Client: How does an antibody cover a site where exposed hydrophobic side chains sit among both positive and negative charges? The target is a helix-turn-helix transcriptional regulator from Staphylococcaceae.

Its sequence is: MSVAIKKMAFKFSIVKKGWNVKQLAEQVPMDYVYLNKIINGKANPSDLMAIKIANALNVDVSEIFEMKEKV

The starting antibody Fv is: VH: QVQLQQSGPRLVRPSQTLSLTCAISGDSISSRRAEWSWIRQSPSRGLEWLGRTIFTSPWNNDYAVSVKSRITVNPDTSRNQFTLQLNSVTPEDTALYYCAREDYPPHSSDEKSEYWGQGTLVTVSS VL: QSALTQPASVSGSPGQSITISCTGTSSDKLYILLVSWYQQHPDKAPKVLLYELSKRPSGVSSRFSGSKSGNTASLTISGLQAEDQADYHCSSYGRGNQYVFGGGTKLTVL

A model of the two together, with the target as the first chain:
């Protein structure tokens, strides 16, 4: 799958949790610098990592990531 | 090489607590690259994931919905091991119990590996 | 999360290809991409064959391949060999950090 961040949906989700990005990185867990690249559209996570980020935020993965089949 | 060695009683009476231990060698339970799990297997139910712990601050535990009210998975950093406690057991908890280590990489590109303990057959009966 | 349904048994002859299905009940098709397949010989712990639908760990034969259609993942074993006789389990990772296993499939090589 091709995976890309939905920036506005992500922003709403993290605000609902009351976390900053560093706290989210600790809760997944994952590297903070890498997470920042993902949320700024500078890197695309794997399907597994996208789902783990969404689970940490307690949202469906499709709410915060655009998931497209590769051709 | 990672090895998981299981120990614990093989017979437990109904209504008691089942307790099993998984001792880890070749890795640290505090590894940020590992997910530590308990899985059981029975003829009637097949493989069942029971729960897991991941080293975070604090430890992050998740349990299967079917056992969530009865289960605790406890990491022990001083002994480099983790335990399963399953309360209020019935004969339906009779199974072969496994502990396992699964890779938990921060990036998507890493090779996947899994290590399983030897299995402990636990019988729950009067 | 959802239950995973596998056929109880399948059989094939040496050299044939066989397919084992793993069908979920979830309407969220994205979780089918995380299906793993395990091989289990008698008296041994399961061994991972495939993860994230179709990815193969080092040391696993290219005769094992994974695919999907809708909410069904499939394990295909080509060039069937006697040592492929075993139990095969699918699993899924999903919402709420739940893992589920299918009921297992006994493969007989005739």
């Amino acid at each position: 799958m091709s995976v890309a961040i939905k920036k506005m949906a992500f922003k709403f989700s993290i605000v609902k949790k009351g976390w900053n990005v560093k706290q989210l990185a600790e809760q997944v867990p994952m590297d903070y610098v890498y997470l920042n690249k993902i949320i700024n559209g500078k890197a695309n996570p794997s399907d597994l990592m996208a789902i783990k980020i969404a689970n940490a935020l307690n949202v469906d993965v499709s709410e915060i990531f655009e998931m497209k089949e590769k051709v | 090489q990672v090895q998981l060695q299981q120990s614990g009683p093989r017979l437990v009476r109904p209504s008691q607590t089942l307790s099993l231990t998984c001792a880890i060698s070749g890795d640290s339970i505090s590894s940020r690259r590992a997910e530590w799990s308990w899985i059981r297997q029975s003829p009637s139910r097949g493989l069942e994931w029971l729960g897991r712990t991941i080293f975070t601050s604090p430890w992050n535990n998740d349990y299967a919905v079917s056992v969530k009210s009865r289960i605790t998975v406890n990491p022990d950093t001083s002994r480099n091991q983790f335990t399963l406690q399953l309360n209020s057991v019935t004969p339906e908890d009779t199974a072969l119990y496994y502990c396992a280590r699964e890779d938990y990489p921060p990036h998507s590109s890493d090779e996947k590996s899994e290590y399983w303990g030897q299995g402990t057959l636990v019988t729950v009966s009067s | 999360q959802s239950a995973l349904t596998q056929p109880a048994s399948v059989s094939g002859s040496p050299g044939q290809s066989i397919t084992i299905s793993c069908t979920g009940t979830s309407s969220d098709k994205l979780y089918i991409l995380l299906v793993s397949w395990y091989q289990q010989h008698p008296d041994k712990a399961p061994k991972v064959l495939l993860y994230e639908l179709s990815k193969r760990p080092s040391g696993v034969s290219s005769r094992f391949s994974g695919s999907k259609s809708g909410n069904t993942a499939s394990l295909t074993i080509s060039g069937l060999q006697a040592e492929d006789q075993a139990d095969y389990h699918c699993s899924s990772y999903g919402r709420g950090n739940q893992y589920v296993f299918g009921g297992g499939t006994k493969l007989t090589v005739l």

Consultant: It has to bury the greasy surface while compensating any polar groups that lose their water. The structures and binding outcomes we discuss are all computed predictions, not measurements. Numbering runs sequentially along each chain.

Client: What does VH P58R do? This CDR-H2 proline has no consistent contact with the target.

Consultant: Predicted affinity is essentially unchanged, so the starting design remains the current lead. The arginine forms a salt bridge with target E26, and VH S108 gains a backbone hydrogen bond with target N44, while VL L33 leaves target M1. The gains may be too small to outweigh that loss.

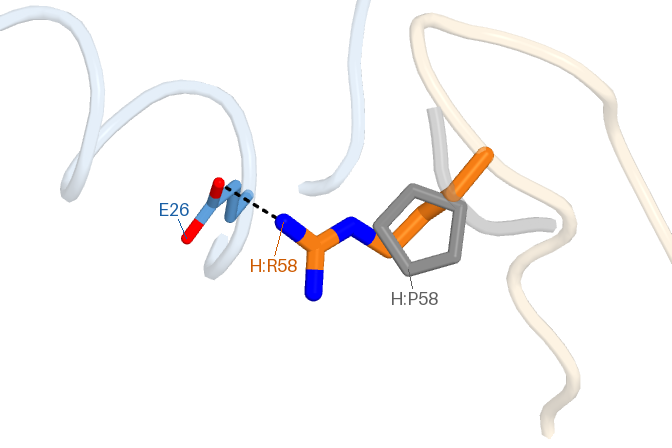
VH P58R beside target E26, with the old binder overlaid on the new pose, the old side chain gray, the new one orange and the target blue. Only one of the repeated predictions is pictured each time, with dashes for its possible hydrogen bonds; some don't hold up in repeat predictions, and the text doesn't count them.

Client: And VH N60H, at another CDR-H2 position without a regular partner?

Consultant: The modelled interaction gets weaker, and we keep asparagine. The variant has no reliable placement on the target, and the contacts do not explain why.

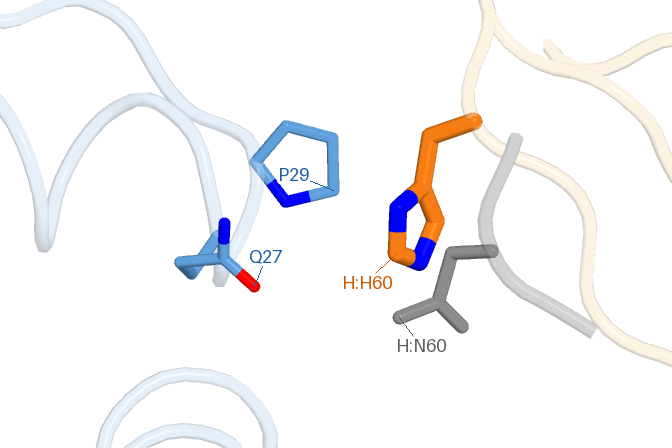
VH N60H with target Q27 and P29.

Client: What about VL Y93T/R95K/Y99R in CDR-L3? Y93 lies against target L48, I51 and K52, R95 pairs with target D60, and Y99 grazes target K52.

Consultant: Predicted affinity falls, and the binding geometry becomes uncertain. Threonine probably covers less of the target helix than tyrosine, and the new arginine could repel target K52, but the three effects cannot be separated.

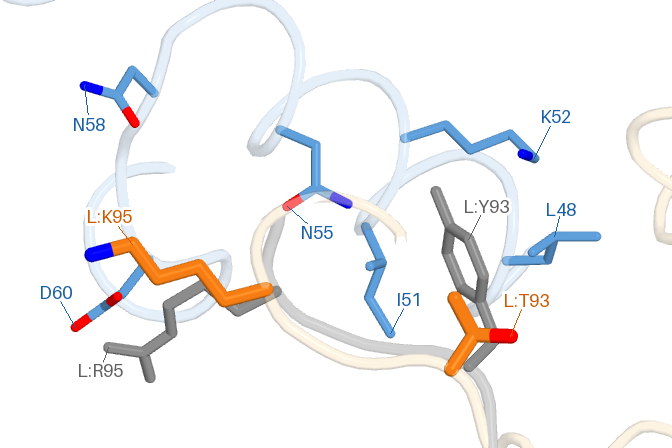
VL Y93T/R95K overlaid on the earlier pose, with target L48, I51, K52 and D60.

Client: Suppose VH E35I/Y104W comes with VL Y99H. All three original residues reach target K52: VH E35 in CDR-H1 by a salt bridge, VH Y104 in CDR-H3 by packing, and VL Y99 only faintly. VH Y104 also meets target P29.

Consultant: This design is predicted to destabilize the complex, and no dependable pose emerges. Isoleucine cannot balance the lysine's charge, which is one plausible cause, though either ring replacement could contribute.

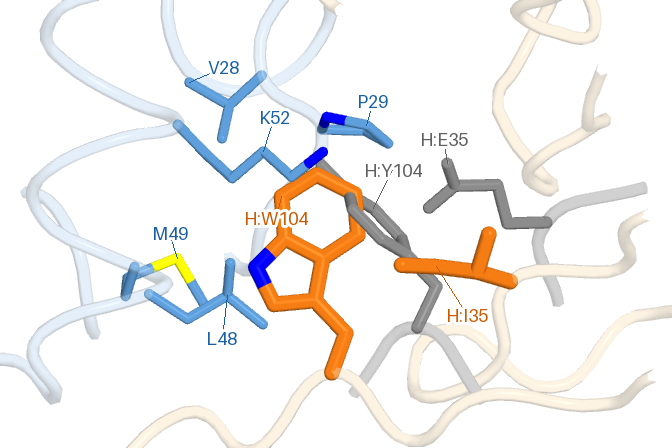
VH E35I/Y104W with target P29, L48, M49 and K52.

Client: How about VH T56K with VL Y93Q? The CDR-H2 threonine rests on target P29, and the tyrosine covers target L48, I51 and K52.

Consultant: The modelled interaction gets weaker, with the new contacts unresolved. Both substitutions put flexible polar side chains at packing positions, so either could be responsible.

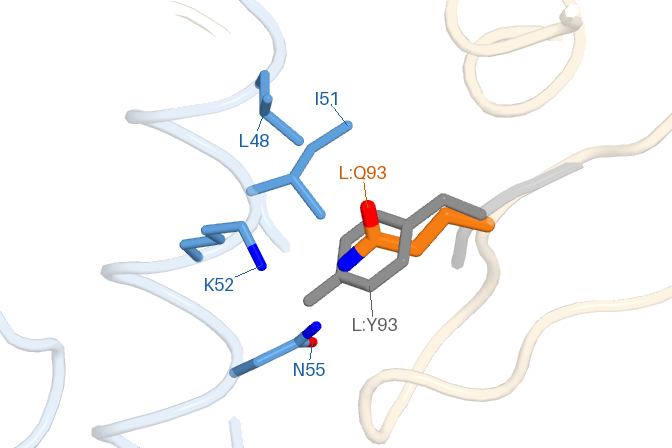
VL Y93Q overlaid on the earlier pose, with target L48, I51, K52 and N55.

Client: And VL R95I alone, at the arginine that pairs with target D60?

Consultant: Predicted affinity falls, so the starting design is still the current lead. The variant's pose is uncertain, but isoleucine cannot form a salt bridge, suggesting that this charge pair helps hold the starting interface.

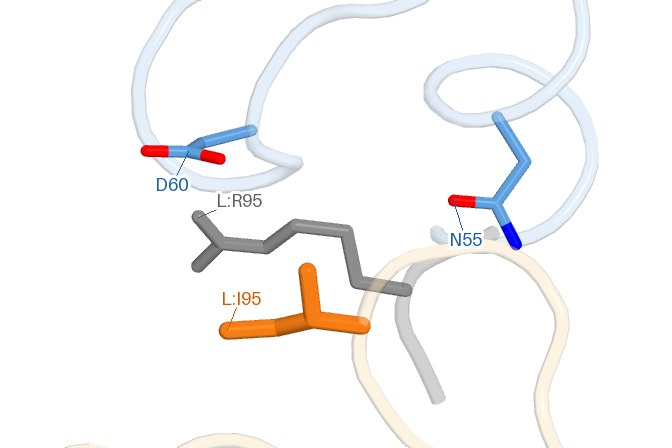
VL R95I overlaid on the earlier pose, with target N55 and D60.

Client: What happens with VH P58R/P106E plus VL L30K? VH P58 has no lasting contact, VH P106 in CDR-H3 skims target Y34 and M49, and VL L30 in CDR-L1 leans on target V61 and M67.

Consultant: Predicted affinity rises, and this becomes the current lead. VH E106 packs against target Y34 and M49 and makes a backbone-to-backbone hydrogen bond with target S46. VL K30 hydrogen-bonds to target N55 and the V59 backbone and rests against target D60, while VH R58 only brushes target E26.

Further hydrogen bonds join VH P105 to target S46, VH S108 to target N44, and VL E52 to the backbone of target L48, although VL L33 leaves target M1. Since VH P58R alone is neutral, the gain probably involves one or both of the other substitutions.

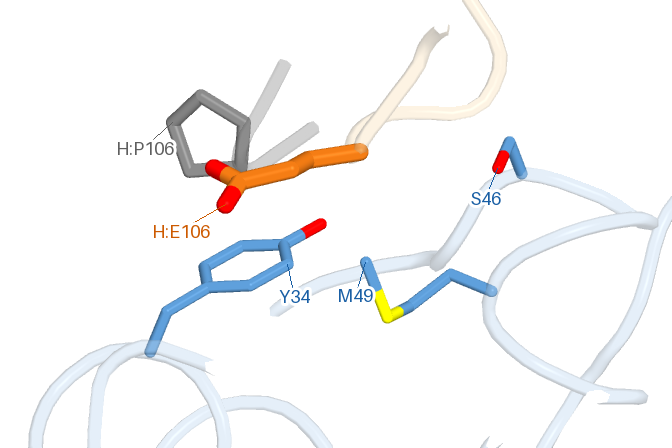
VH P106E with target Y34, S46 and M49, the old binder overlaid on the new pose.

Client: From there, what of VH R52N/E106L with VL Y93K? VH R52 in CDR-H2 just reaches target P29, VH E106 has the contacts you describe, and VL Y93 covers target L48, I51, K52 and N55.

Consultant: The modelled interaction gets much weaker, leaving no trustworthy pose. Replacing an aromatic ring with a positive charge beside target K52 looks costly, although the VH substitutions may share the blame.

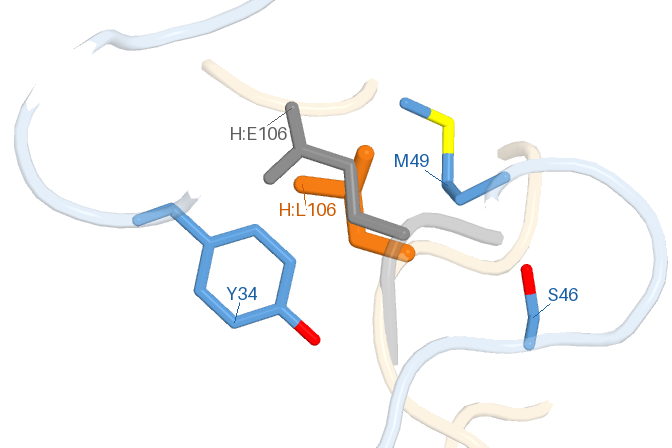
VH E106L with target Y34, S46 and M49.

Client: And VH N60G/P105M? In the current lead, N60 touches target P29, while P105 sits against target S46 and hydrogen-bonds to it through its own backbone.

Consultant: Predicted affinity holds about level, and neither substitution is kept. Glycine gives up its contact, while methionine retains the hydrogen bond without the packing. New contacts may compensate: VH Y104 with target P29, VH E106 with the target D31 backbone, and VH S108 with target N44.

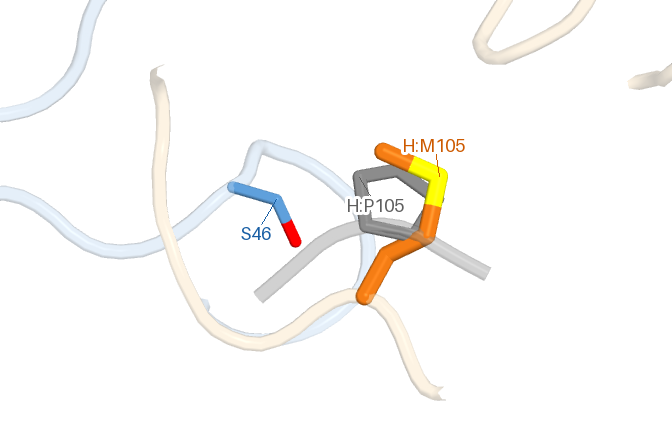
VH P105M with target S46.

Client: What does VH E35K do, at the glutamate paired with target K52?

Consultant: It is predicted to destabilize the complex severely, and the antibody cannot be placed with confidence. The likely reason is that an attraction becomes a repulsion between two lysines.

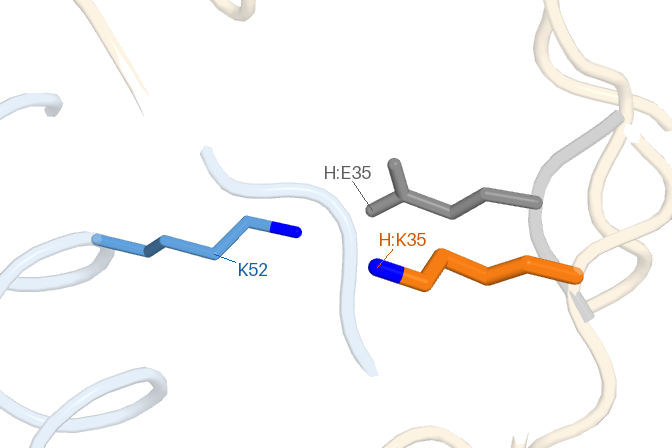
VH E35K with target K52.

Client: How about VH I29V with VL Q98T? These sit in CDR-H1 and CDR-L3, and neither consistently touches the target.

Consultant: The modelled interaction gets stronger, and both join the current lead. Neither new residue makes steady contact either. In fact, the backbone bonds from VH E106 and S108 to target S46 and N44 disappear, as does VL E52's packing against target D47. The contacts do not explain the gain; an indirect effect on loop shape is only a guess.

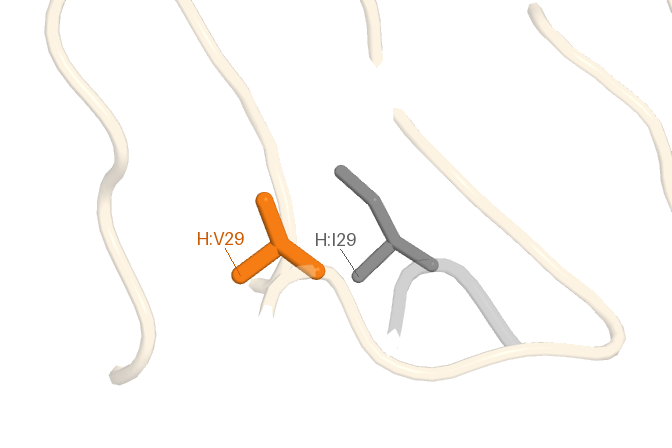
VH I29V, with no target residue near enough to draw.

Client: Consider VH R58H/E106L with VL L34H. VH R58 grazes target E26, VH E106 lies against target Y34, and VL L34 in CDR-L1 covers target D47, L48 and I51.

Consultant: Predicted affinity falls. VH H58 has no steady partner, VH L106 makes a backbone hydrogen bond to target Y34, and VL H34 keeps only target L48. VL G94 gains a hydrogen bond to target N55, but VL N97 loses one to target V28, and VL E52 stops packing against target L48. Poorer hydrophobic coverage may be the cause, though no substitution is isolated.

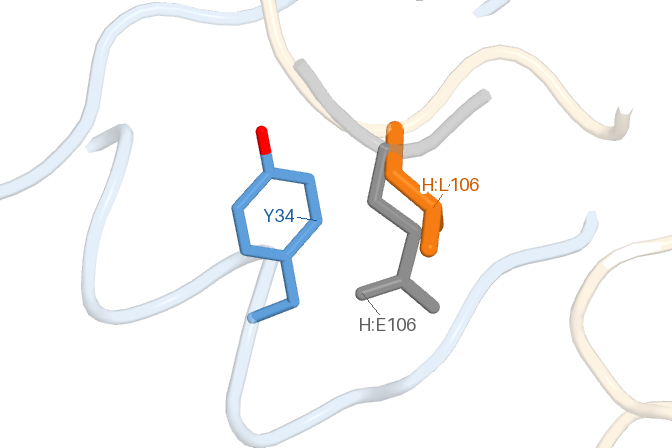
VH E106L with target Y34.

Client: And VH Y104E? The tyrosine now rests against target K52.

Consultant: Predicted affinity rises sharply, making this the current lead. The glutamate packs against target L48, VH P105 settles onto target S46, and VH E106 and S108 regain their backbone bonds with target S46 and N44. Packing is lost between VH E106 and target Y34, and between VL E52 and target L48.

Removing the bulky ring may let CDR-H3 lie better along the target loop. A negative charge near target K52 could also help, although no salt bridge appears for the new glutamate.

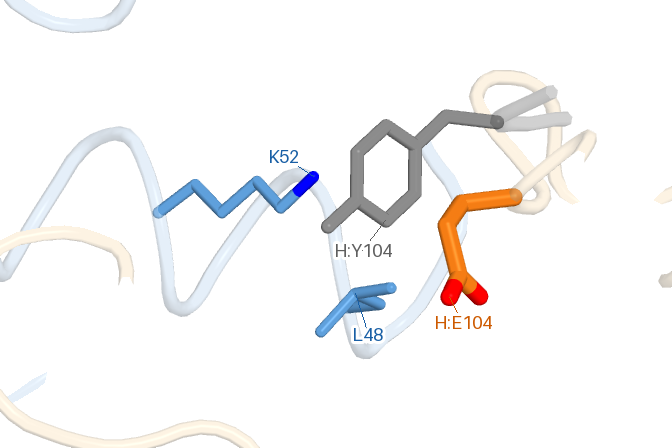
VH Y104E with target L48 and K52.

Client: What about VL E52K in CDR-L2? This glutamate hydrogen-bonds to the backbone of target D47 and L48, while sitting against the like-charged D47.

Consultant: Predicted affinity falls steeply, and no clear pose remains. Lysine might seem a natural partner for the aspartate, but its side chain cannot accept hydrogen bonds from backbone NH groups. Those bonds probably outweigh the repulsion between the acids.

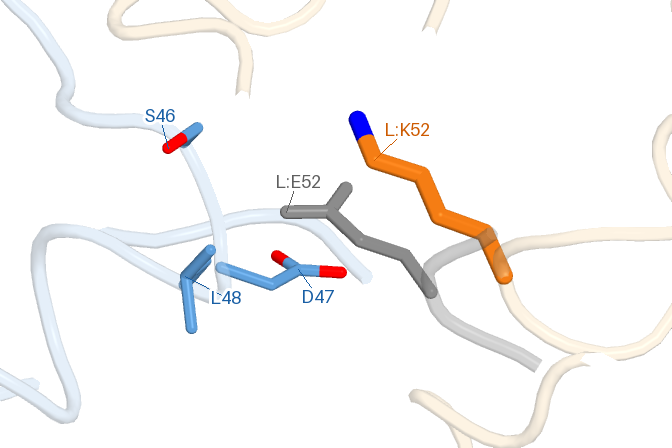
VL E52K with target S46, D47 and L48.

Client: How does VH E35D fare, again at the salt bridge to target K52?

Consultant: The modelled interaction gets weaker. Aspartate keeps the charge but makes no stable contact with the target. It is one methylene shorter, so reach appears to matter as well as charge.

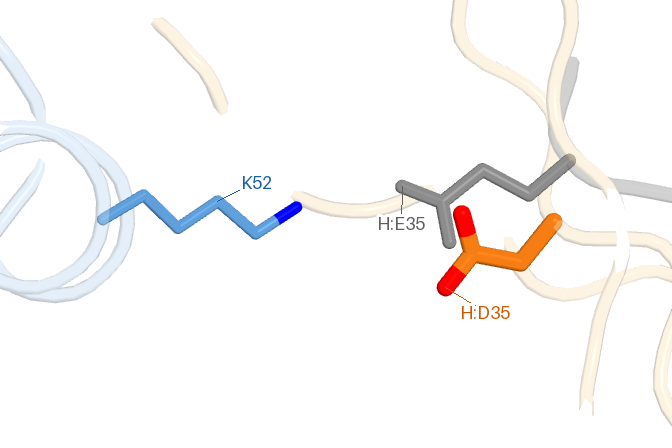
VH E35D with target K52.

Client: And VH S108T? This CDR-H3 serine nestles against target N44 and hydrogen-bonds to that residue's backbone through both its own backbone and its hydroxyl.

Consultant: The substitution is predicted to destabilize the complex. Threonine keeps the packing and the backbone bond but loses the side-chain bond, perhaps because its methyl group turns the hydroxyl away. VH P105 also loses its packing with target S46, and VL E52 its hydrogen bond to target D47. Relief of a like-charge approach between VH R52 and target K52 apparently does not compensate.

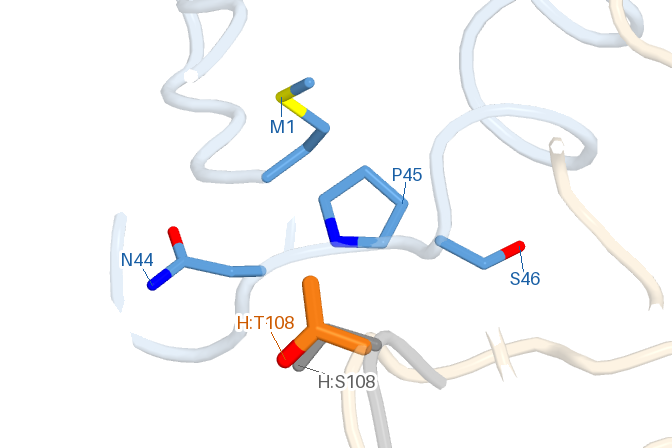
VH S108T with target M1, N44, P45 and S46.

Client: What of VL Y31G/E52N/Y93D? Y31 in CDR-L1 brushes target N55, and E52 holds the backbone of target D47 and L48. Y93 covers target L48, I51 and K52 and hydrogen-bonds to target N55.

Consultant: There is a large fall in predicted affinity, with no reliable geometry to inspect. Aspartate is probably a poor cover for the hydrophobic patch, asparagine may hold the backbone less firmly, and glycine may loosen its loop. Their separate shares are unknown.

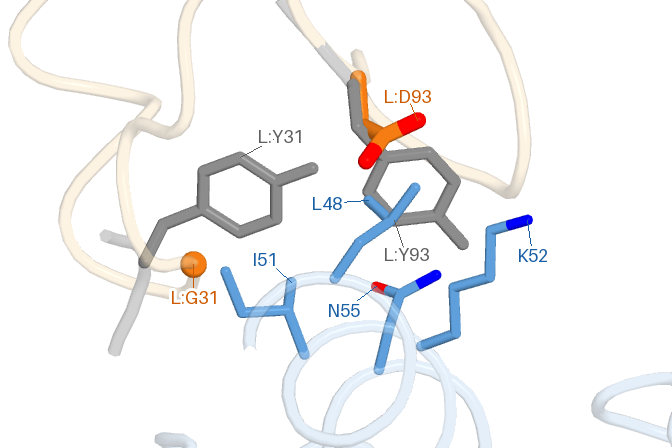
VL Y31G/Y93D overlaid on the earlier pose, with target L48, I51, K52 and N55.

Client: And VH S108Q with VL E52T? The serine bonds to the backbone of target N44, and the glutamate to that of target D47 and L48.

Consultant: The modelled interaction gets far weaker. Glutamine leaves target N44 and hydrogen-bonds instead to target D47 and the M1 backbone, while threonine merely touches target D47. VH E106 trades target M49 for Y34, and packing is lost from VH P105 to target S46 and from VL I32 to target V61. The new contacts seem unable to replace the two sets of backbone bonds.

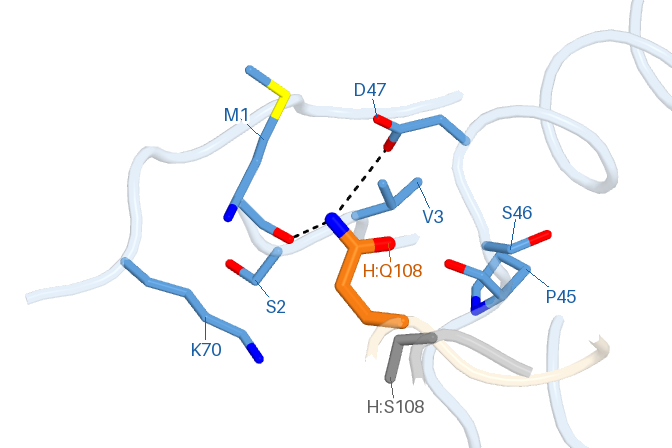
VH S108Q with target residues including M1, P45, S46 and D47.

Client: Which design comes out best overall?

Consultant: The one carrying VH I29V/P58R/Y104E/P106E and VL L30K/Q98T. Its predicted affinity is far above that of the start, with moderate confidence in the modelled interface.

Its sequence is: VH: QVQLQQSGPRLVRPSQTLSLTCAISGDSVSSRRAEWSWIRQSPSRGLEWLGRTIFTSRWNNDYAVSVKSRITVNPDTSRNQFTLQLNSVTPEDTALYYCAREDEPEHSSDEKSEYWGQGTLVTVSS VL: QSALTQPASVSGSPGQSITISCTGTSSDKKYILLVSWYQQHPDKAPKVLLYELSKRPSGVSSRFSGSKSGNTASLTISGLQAEDQADYHCSSYGRGNTYVFGGGTKLTVL

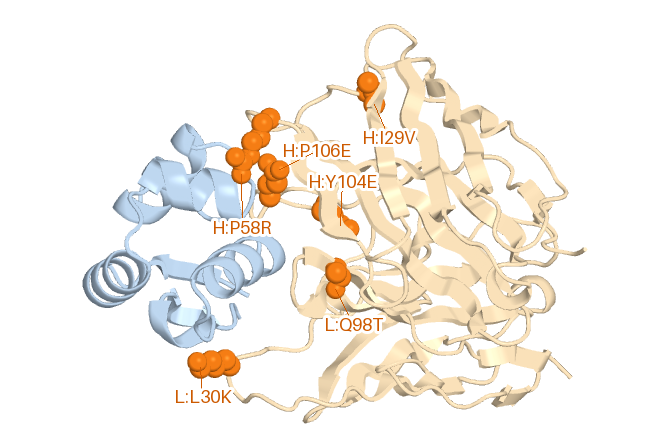
The whole final complex, with the target pale blue, the binder pale orange and side chains that differ from the start as orange spheres.

Client: So what does this target want from a binder?

Consultant: The predictions favor hydrophobic cover over target L48 and I51, supplied here by VL Y93 and L34, although those positions are only ever changed alongside others. Target K52 calls for an acid with enough reach, glutamate at VH 35. Exposed target backbone is best met by glutamate at VL 52 and a small serine at VH 108. In CDR-H3, glutamate is favored over tyrosine at VH 104, with the backbone of VH 105, 106 and 108 bonding to target S46 and N44. Arginine at VL 95 appears useful at the start, though its salt bridge is absent from the final interface.

The predictions argue against reversing the charge at VH 35 or VL 52, shortening VH E35, enlarging VH S108, or exchanging VL Y93 for a nonaromatic polar residue. They also suggest checking what a side chain bonds to before removing an apparent charge clash.